Scientist: The surface our nanobody covers is a patch of helix, strand and loop that includes the target's C-terminal end. The target is listed as dihydrodipicolinate reductase from Pseudooceanicola marinus.

Target sequence: MSLSHHTVPHGLCALACLAFLSPPAEASDTHTISNRNDFVALVAGAQLSALGVTMRIDGDGRIRGEMLGTGLSGRWHWRDDLFCRQLSWGDRRSKEECQTVTLISQTLRFTSDAGEGQSKDFWLRR

Starting nanobody, numbered sequentially along its chain: EVQLVESGGGLVQPGGSLRLSCAASGFNIRIYAIAWFRQAPGKEREGVSGIDLLFGRTYYADSVKGRFTISSDNAKNTVYLQMNSLRPEDTAVYYCARGRLSPRGGFSPENMLYWGKGTLVTVSS

A model of the two together, with the target as the first chain:
């Protein structure tokens, strides 16, 4: 049985970790969705997918989908620059939550608490 | 206000080239499909080419495939139509329009809600 030995000099990794932070390259691929018409143009006829979740968002205010094999439904409206929605799955119903929406390449990022909370990313397929 | 402004038309000899520009304002060209249509005198407006930048899809009418290329410069919010190997039959007013492309790849004028004023292309000796 042959063992490989690797020796890394101390301090080299620390220098690489303190390198200058580049501006996020994704800024050129990132676009905040600030109005209802643009949002509908993105989601109408598209499937939104994340791990264990698929959904479709209709221009008439409906949400349809599945979460881990359980039916997912909901309603939404646009308020100012926010996507506000309420979801149902099984016998449960969530509170209304208003989120910012950001297009990153082919991904929609929904950020809770009007952009101050946690984010959930959905891949767009059409 | 949504606007589409075409430019780049002109007089060119058969076999020549032109590049048309469609400068968009009031919306981001990554979000909506942009298509080129043309209308020759006495004919109905017909689809030429279209682009859906979000999904990287392009469409060409059979009469222009291999000769025309649609592209974009997202930083300038502008779509281009490169027209090579031009023929007298390509003579028309060319329009750029915003809308949705058909899932099956066709363009229909009824799916286009916003239109530019057009740019004239004349292919003649």
């Amino acid at each position: 049985m042959s063992l490989s030995h690797h020796t890394v000099p101390h301090g080299l990794c620390a220098l690489a970790c303190l390198a200058f932070l580049s501006p996020p390259a994704e800024a050129s691929d990132t676009h905040t969705i600030s109005n209802r018409n643009d949002f509908v143009a993105l989601v109408a006829g598209a499937q939104l997918s994340a791990l264990g979740v698929t959904m479709r968002i209709d221009g008439d205010g409906r949400i349809r989908g599945e979460m881990l094999g359980t039916g997912l439904s909901g309603r939404w409206h646009w308020r100012d620059d926010l996507f506000c929605r309420q979801l149902s799955w099984g016998d449960r119903r969530s509170k209304e939550e208003c989120q910012t929406v950001t297009l990153i390449s082919q991904t929609l990022r929904f950020t809770s608490d009007a952009g101050e909370g946690q984010s959930k990313d959905f891949w767009l397929r059409r | 206000e949504v606007q589409l402004v075409e430019s780049g038309g002109g007089l060119v000899q058969p076999g020549g080239s032109l590049r048309l520009s469609c400068a968009a304002s009031g919306f981001n060209i990554r979000i909506y499909a942009i298509a080129w249509f043309r209308q020759a005198p006495g004919k109905e407006r017909e689809g030429v080419s279209g682009i859906d930048l979000l999904f990287g899809r392009t469409y060409y009418a059979d009469s222009v495939k291999g000769r025309f290329t649609i592209s974009s410069d997202n930083a300038k919010n502008t779509v281009y139509l490169q027209m090579n190997s031009l023929r007298p039959e390509d003579t028309a007013v060319y329009y750029c329009a915003r809308g949705r492309l058909s899932p099956r790849g066709g363009f229909s004028p009824e799916n286009m809600l916003y239109w530019g004023k057009g740019t004239l292309v004349t292919v003649s000796s």

How do they meet?

Colleague: Every structure and outcome here is computed, and none has been checked by experiment. In the binder's CDR1, N28, I31 and Y32 rest against target H31, D38, A41 and L42, while R30 hydrogen-bonds to the target backbone. In CDR2, L54 leans on target L103, F55 lies against target L124, R125 and R126, and R57 bonds to that last residue's backbone.

Scientist: Each design mutates the parent, meaning the best binder so far. What do N28→D, I31→L and D52→N do?

Colleague: Predicted affinity decreases sharply, and no reliable pose emerges. Leucine reshapes the side chain nestled against target H31, D38 and L42, position 28 gains a charge, and position 52 loses one near target R126. Any of these could matter.

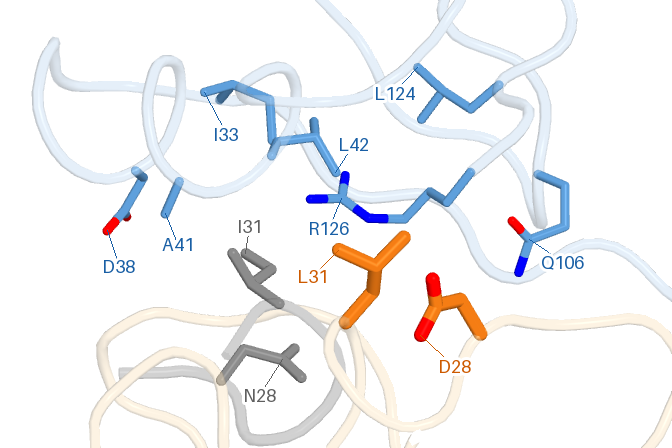
Binder mutations I31→L and N28→D near target I33, D38 and L42, with old side chains gray, new ones orange and target residues blue. Dashes in these pictures mark polar contacts in a single prediction; the discussion ignores those that don't recur across predictions.

Scientist: What about L54→A, R57→Q and, in CDR3, P103→E?

Colleague: This design outperforms in silico and becomes the parent. Alanine gives up leucine's contact with target L103 and its backbone bond to Q106, only grazing the surface. Q57 loses the bond to target R126, and binder position 103 makes no lasting contact either way. However, binder I31 now reaches target I33, F55 reaches A46, and R30 gains a bond to the S28 backbone while losing one to S105. Trimming CDR2 may let the loops settle differently, though no mutation is isolated.

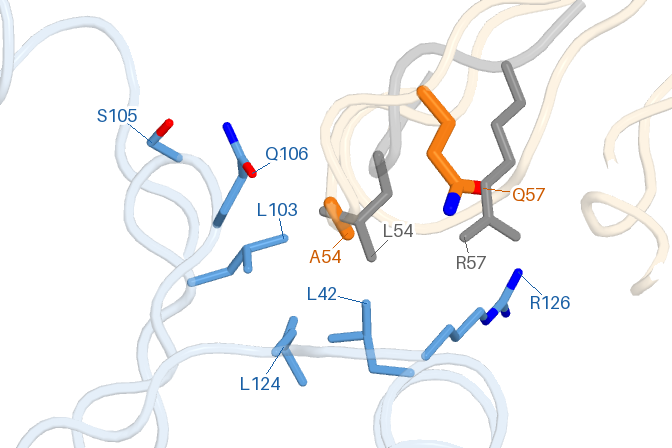
L54→A and R57→Q with target L103, Q106 and R126.

Scientist: Next, A54→T, F55→M and R100→Y?

Colleague: They are predicted to weaken binding greatly, leaving the placement uncertain. Methionine replaces the flat ring lying on target A46 and L124 through R126 with a flexible chain, and threonine adds a branch next door. Binder R100 has no regular contact to lose.

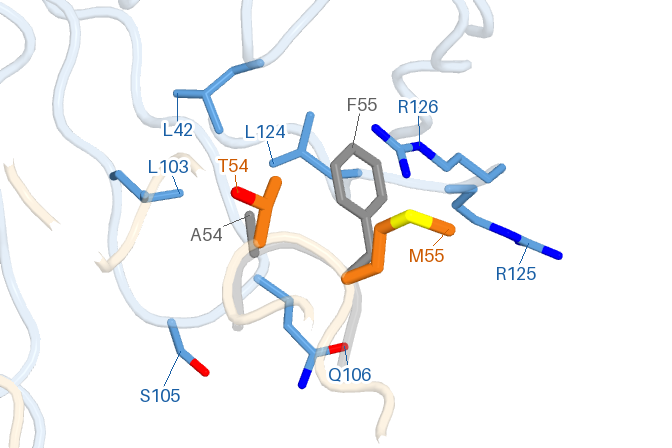
F55→M and A54→T overlaid on the parent's pose, near target L124 and R126.

Scientist: And R30→G, I31→G and L101→I?

Colleague: The design underperforms badly in silico, without a credible pose. The glycines remove both the side chain bonding to target S28 and the one covering H31, I33, D38 and L42, and may also loosen CDR1. Binder L101 has no stable contact in the parent.

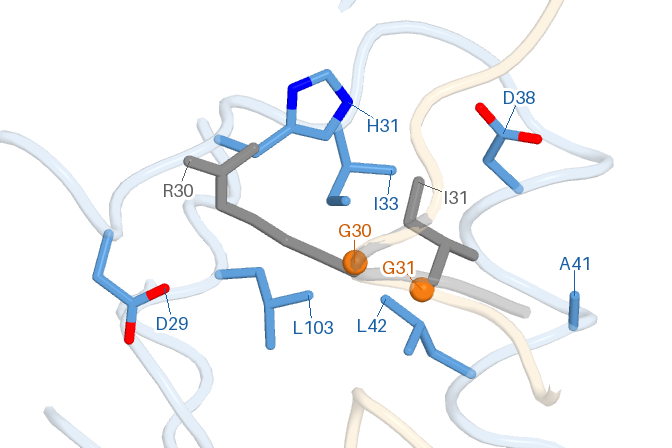
I31→G and R30→G on the parent's pose, near target H31, I33 and L42.

Scientist: How do N28→S, D52→E and F55→D fare?

Colleague: Predicted affinity decreases steeply, and the docking is unresolved. In this parent, binder N28 hydrogen-bonds to target H31 and D52 forms a salt bridge with target R126. Serine is shorter and glutamate longer, so both links could suffer. Aspartate at 55 puts a charge against nonpolar target A46 and L124.

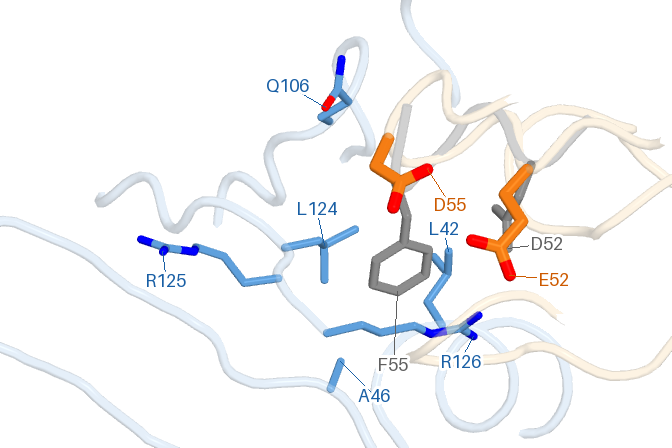
F55→D and D52→E on the parent's pose, near target L124 and R126.

Scientist: Suppose we take F55→L with L101→M.

Colleague: The pair is predicted to weaken binding severely, with no dependable pose. Both positions stay hydrophobic, and only 55 has steady target contacts in the parent. That suggests the ring's shape matters, although M101 could contribute.

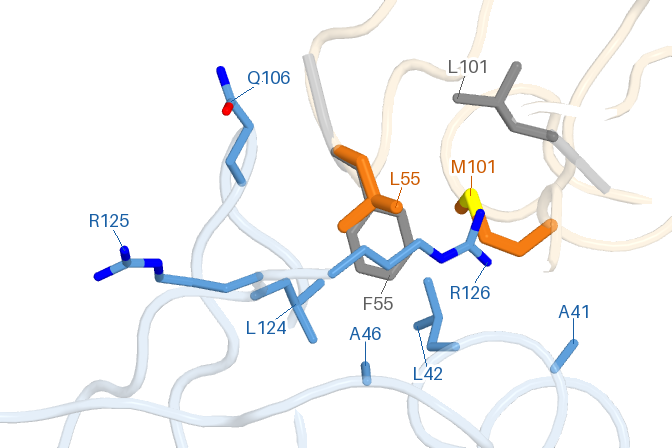
F55→L and L101→M on the parent's pose, near target A46, L124 and R126.

Scientist: What happens with N28→V, R30→Q and F55→Y?

Colleague: That design underperforms heavily in silico and finds no clear placement. Valine's side chain cannot hydrogen-bond to target H31, and glutamine may fall short of the S28 backbone. Tyrosine keeps the ring, so its added hydroxyl isn't necessarily to blame.

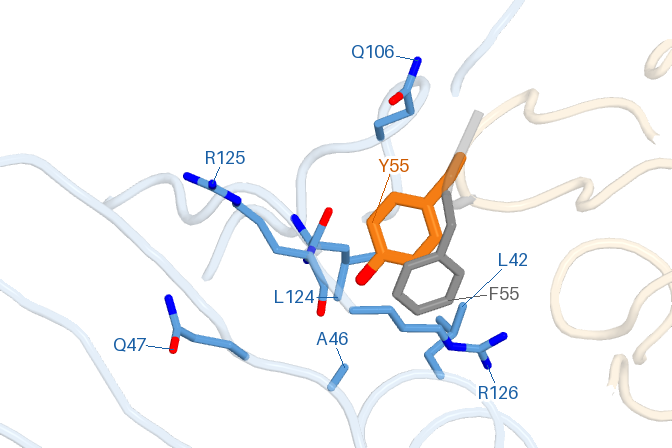
F55→Y on the parent's pose, near target A46, Q47 and L124.

Scientist: How about Y32→N and L53→V?

Colleague: Predicted affinity decreases greatly, and the pose is unreliable. Binder Y32 hydrogen-bonds to target D38 while lying against D38 and A41, and asparagine has neither its reach nor its broad face. Binder L53 only brushes target S105 and Q106, making tyrosine's loss the likelier cause.

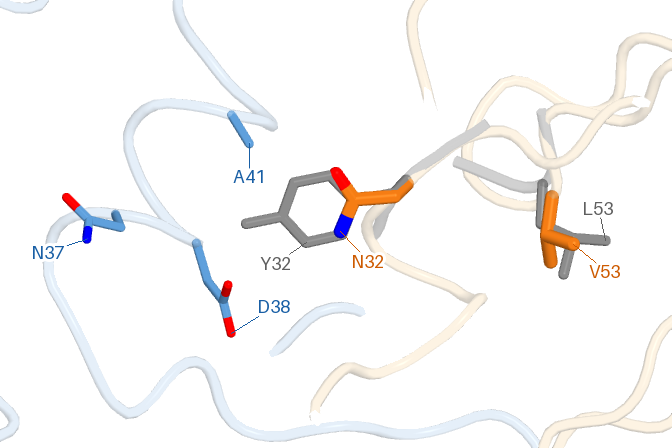
Y32→N and L53→V on the parent's pose, near target N37, D38 and A41.

Scientist: And Y32→H with R100→L?

Colleague: These are predicted to weaken binding substantially. Histidine still hydrogen-bonds to target D38, but the packing against D38 and A41 disappears and the binder shifts. Position 100 has no steady contact before or after. The hydrogen bond alone seems insufficient.

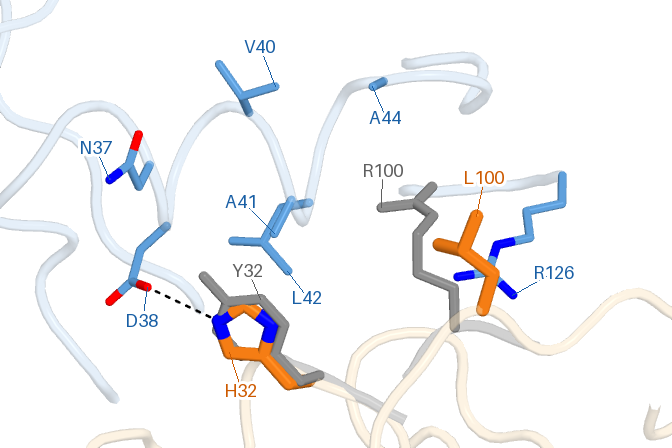
Y32→H and R100→L with target D38, A41 and L42.

Scientist: What comes of N28→L and D52→K?

Colleague: The design underperforms by a wide margin in silico, with no trustworthy pose. Leucine cannot keep the hydrogen bond to target H31, and lysine puts a positive charge beside target R126, probably turning attraction into repulsion.

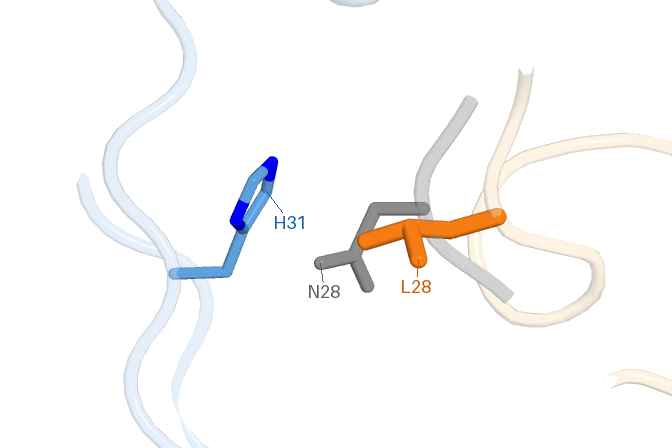
N28→L beside target H31.

Scientist: Consider D52→S, F55→D and L101→F.

Colleague: Again predicted affinity decreases sharply, and no placement is convincing. The binder loses both the acid that pairs with target R126 and the ring that lies against it. An acid at 55 apparently doesn't compensate, though F101 adds another unknown.

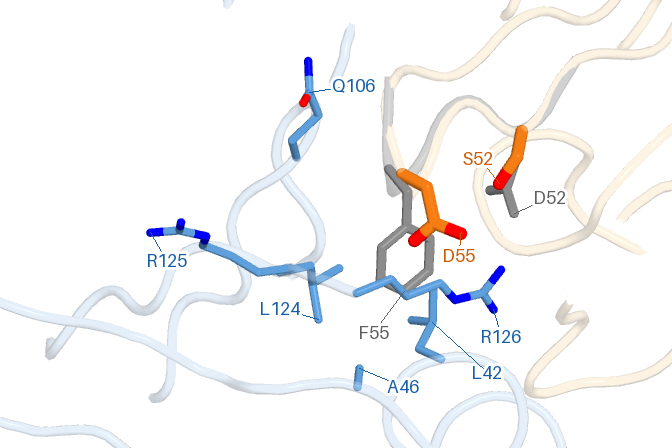
F55→D and D52→S on the parent's pose, near target L124 and R126.

Scientist: What do R100→M and L101→P do?

Colleague: Predicted affinity increases, and both CDR3 mutations pass into the new parent. The contacts explain little: M100 has no steady partner, and P101 merely skims target R126. Proline may stiffen the loop, or removing a positive charge may help near that arginine, but both are guesses.

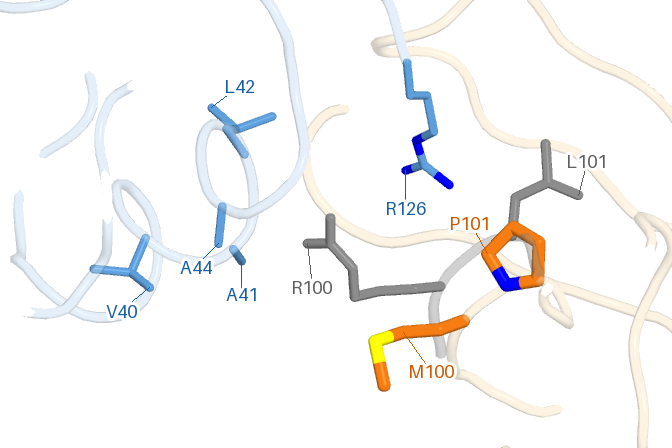
R100→M and L101→P with target A41, A44 and R126.

Scientist: On that parent, R30→K and A54→V?

Colleague: They are predicted to weaken binding greatly, leaving the pose in doubt. Lysine keeps the charge but lacks the guanidinium group that can bond to the target S28 backbone. Valine, like threonine earlier, branches close to the binder backbone and might crowd target L42 or L124.

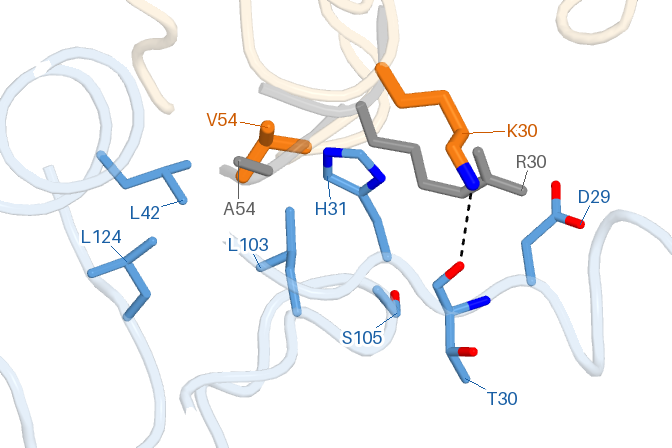
R30→K and A54→V with target D29, L42 and L124.

Scientist: What about I31→R and D52→G?

Colleague: This design underperforms drastically in silico, with no settled pose. Arginine brings a long, charged chain to where isoleucine meets hydrophobic target I33 and L42, and glycine cannot form the salt bridge to target R126.

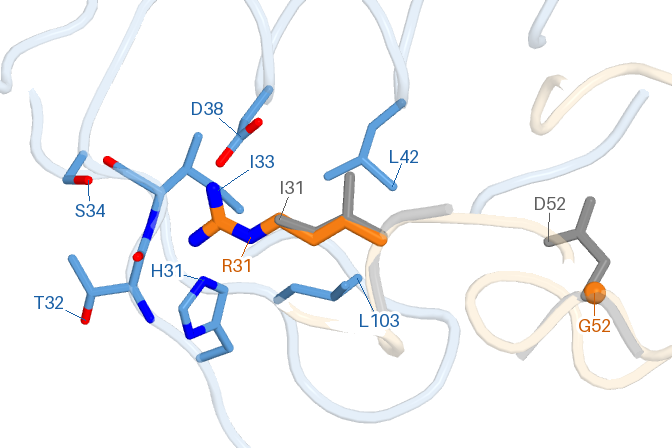
I31→R and D52→G on the parent's pose, near target I33, D38 and L42.

Scientist: And I31→T with F55→V?

Colleague: Predicted affinity decreases steeply, and the binder has no assured position. Both side chains shrink, probably leaving gaps against target I33 and L42 in one place and A46 and L124 in the other.

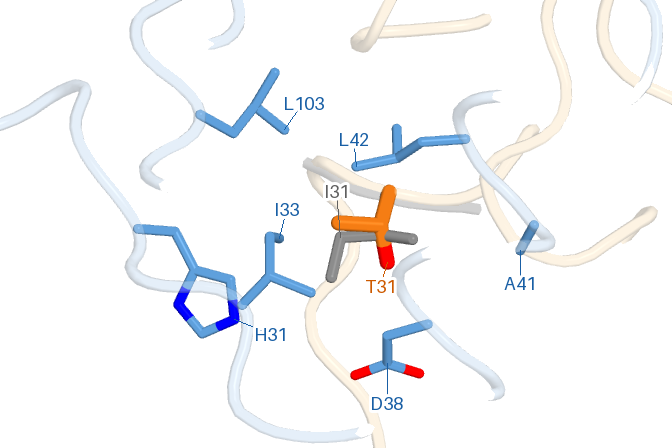
I31→T on the parent's pose, near target H31, I33 and L42.

Scientist: How do I31→S and P101→Y compare?

Colleague: The pair is predicted to weaken binding considerably, with no reliable docking. Small, polar serine would leave target I33 and L42 poorly covered, while tyrosine replaces proline's constraint with bulk near target R126.

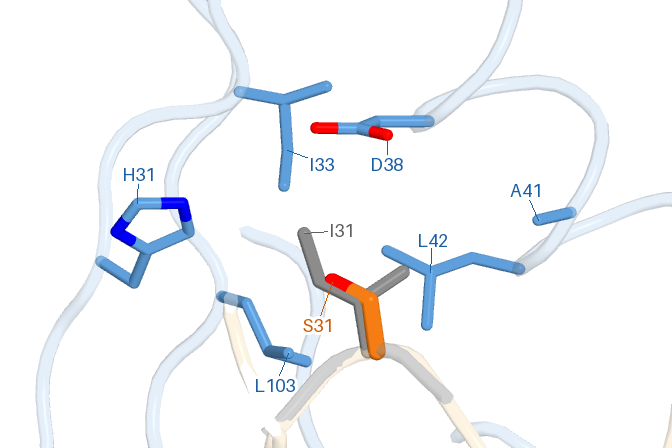
I31→S on the parent's pose, near target I33, D38 and L42.

Scientist: What about R30→N and Y32→K?

Colleague: The design underperforms severely in silico, and its pose is indeterminate. Asparagine is probably too short to reach target S28. Lysine could pair with target D38, but offers no ring to lay against A41.

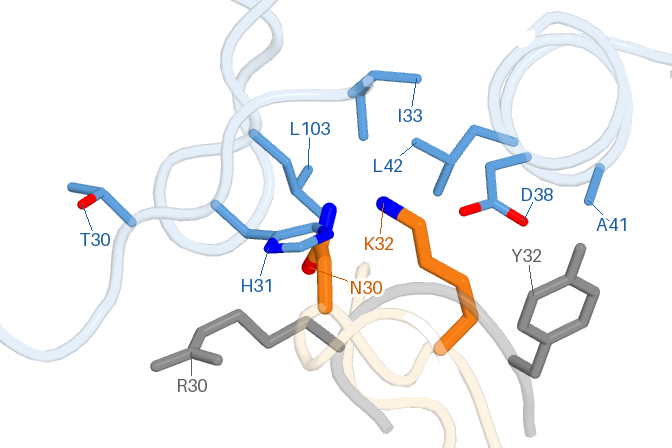
Y32→K and R30→N on the parent's pose, near target D38 and A41.

Scientist: So which design is best overall?

Colleague: The one carrying L54→A, R57→Q, R100→M, L101→P and P103→E. It far outperforms the starting nanobody in silico, though its predicted interface is only moderately confident.

Final sequence: EVQLVESGGGLVQPGGSLRLSCAASGFNIRIYAIAWFRQAPGKEREGVSGIDLAFGQTYYADSVKGRFTISSDNAKNTVYLQMNSLRPEDTAVYYCARGMPSERGGFSPENMLYWGKGTLVTVSS

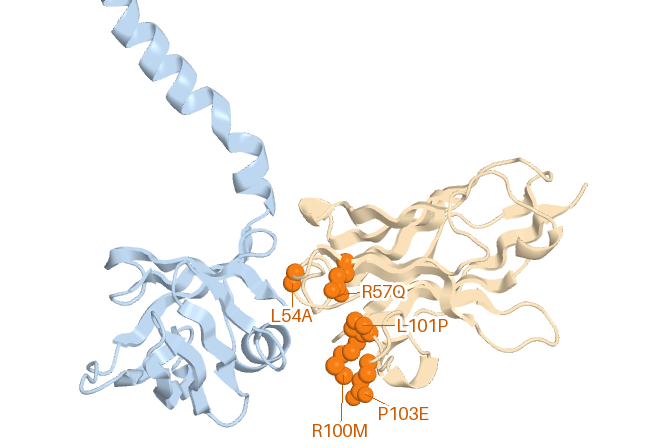
The whole final complex, with the target pale blue, the binder pale orange and side chains that differ from the start as orange spheres.

Scientist: What does this target want from a binder?

Colleague: The predictions favor two anchoring regions. In CDR1, they favor N28 hydrogen-bonding to target H31, a long R30 reaching the S28 backbone, hydrophobic I31 against I33 and L42, and Y32 both bonding to D38 and covering A41. In CDR2, they favor acidic D52 paired with target R126, and the F55 ring lying on A46 and L124 through R126.

The gains come from changes around those anchors, including a small residue at binder position 54 and methionine and proline at 100 and 101. Because mutations always come in groups, each individual preference is an inference. Still, the predictions argue against shrinking the hydrophobic anchors or giving them a charge, losing the acid at 52, or assuming that a similar side chain will do.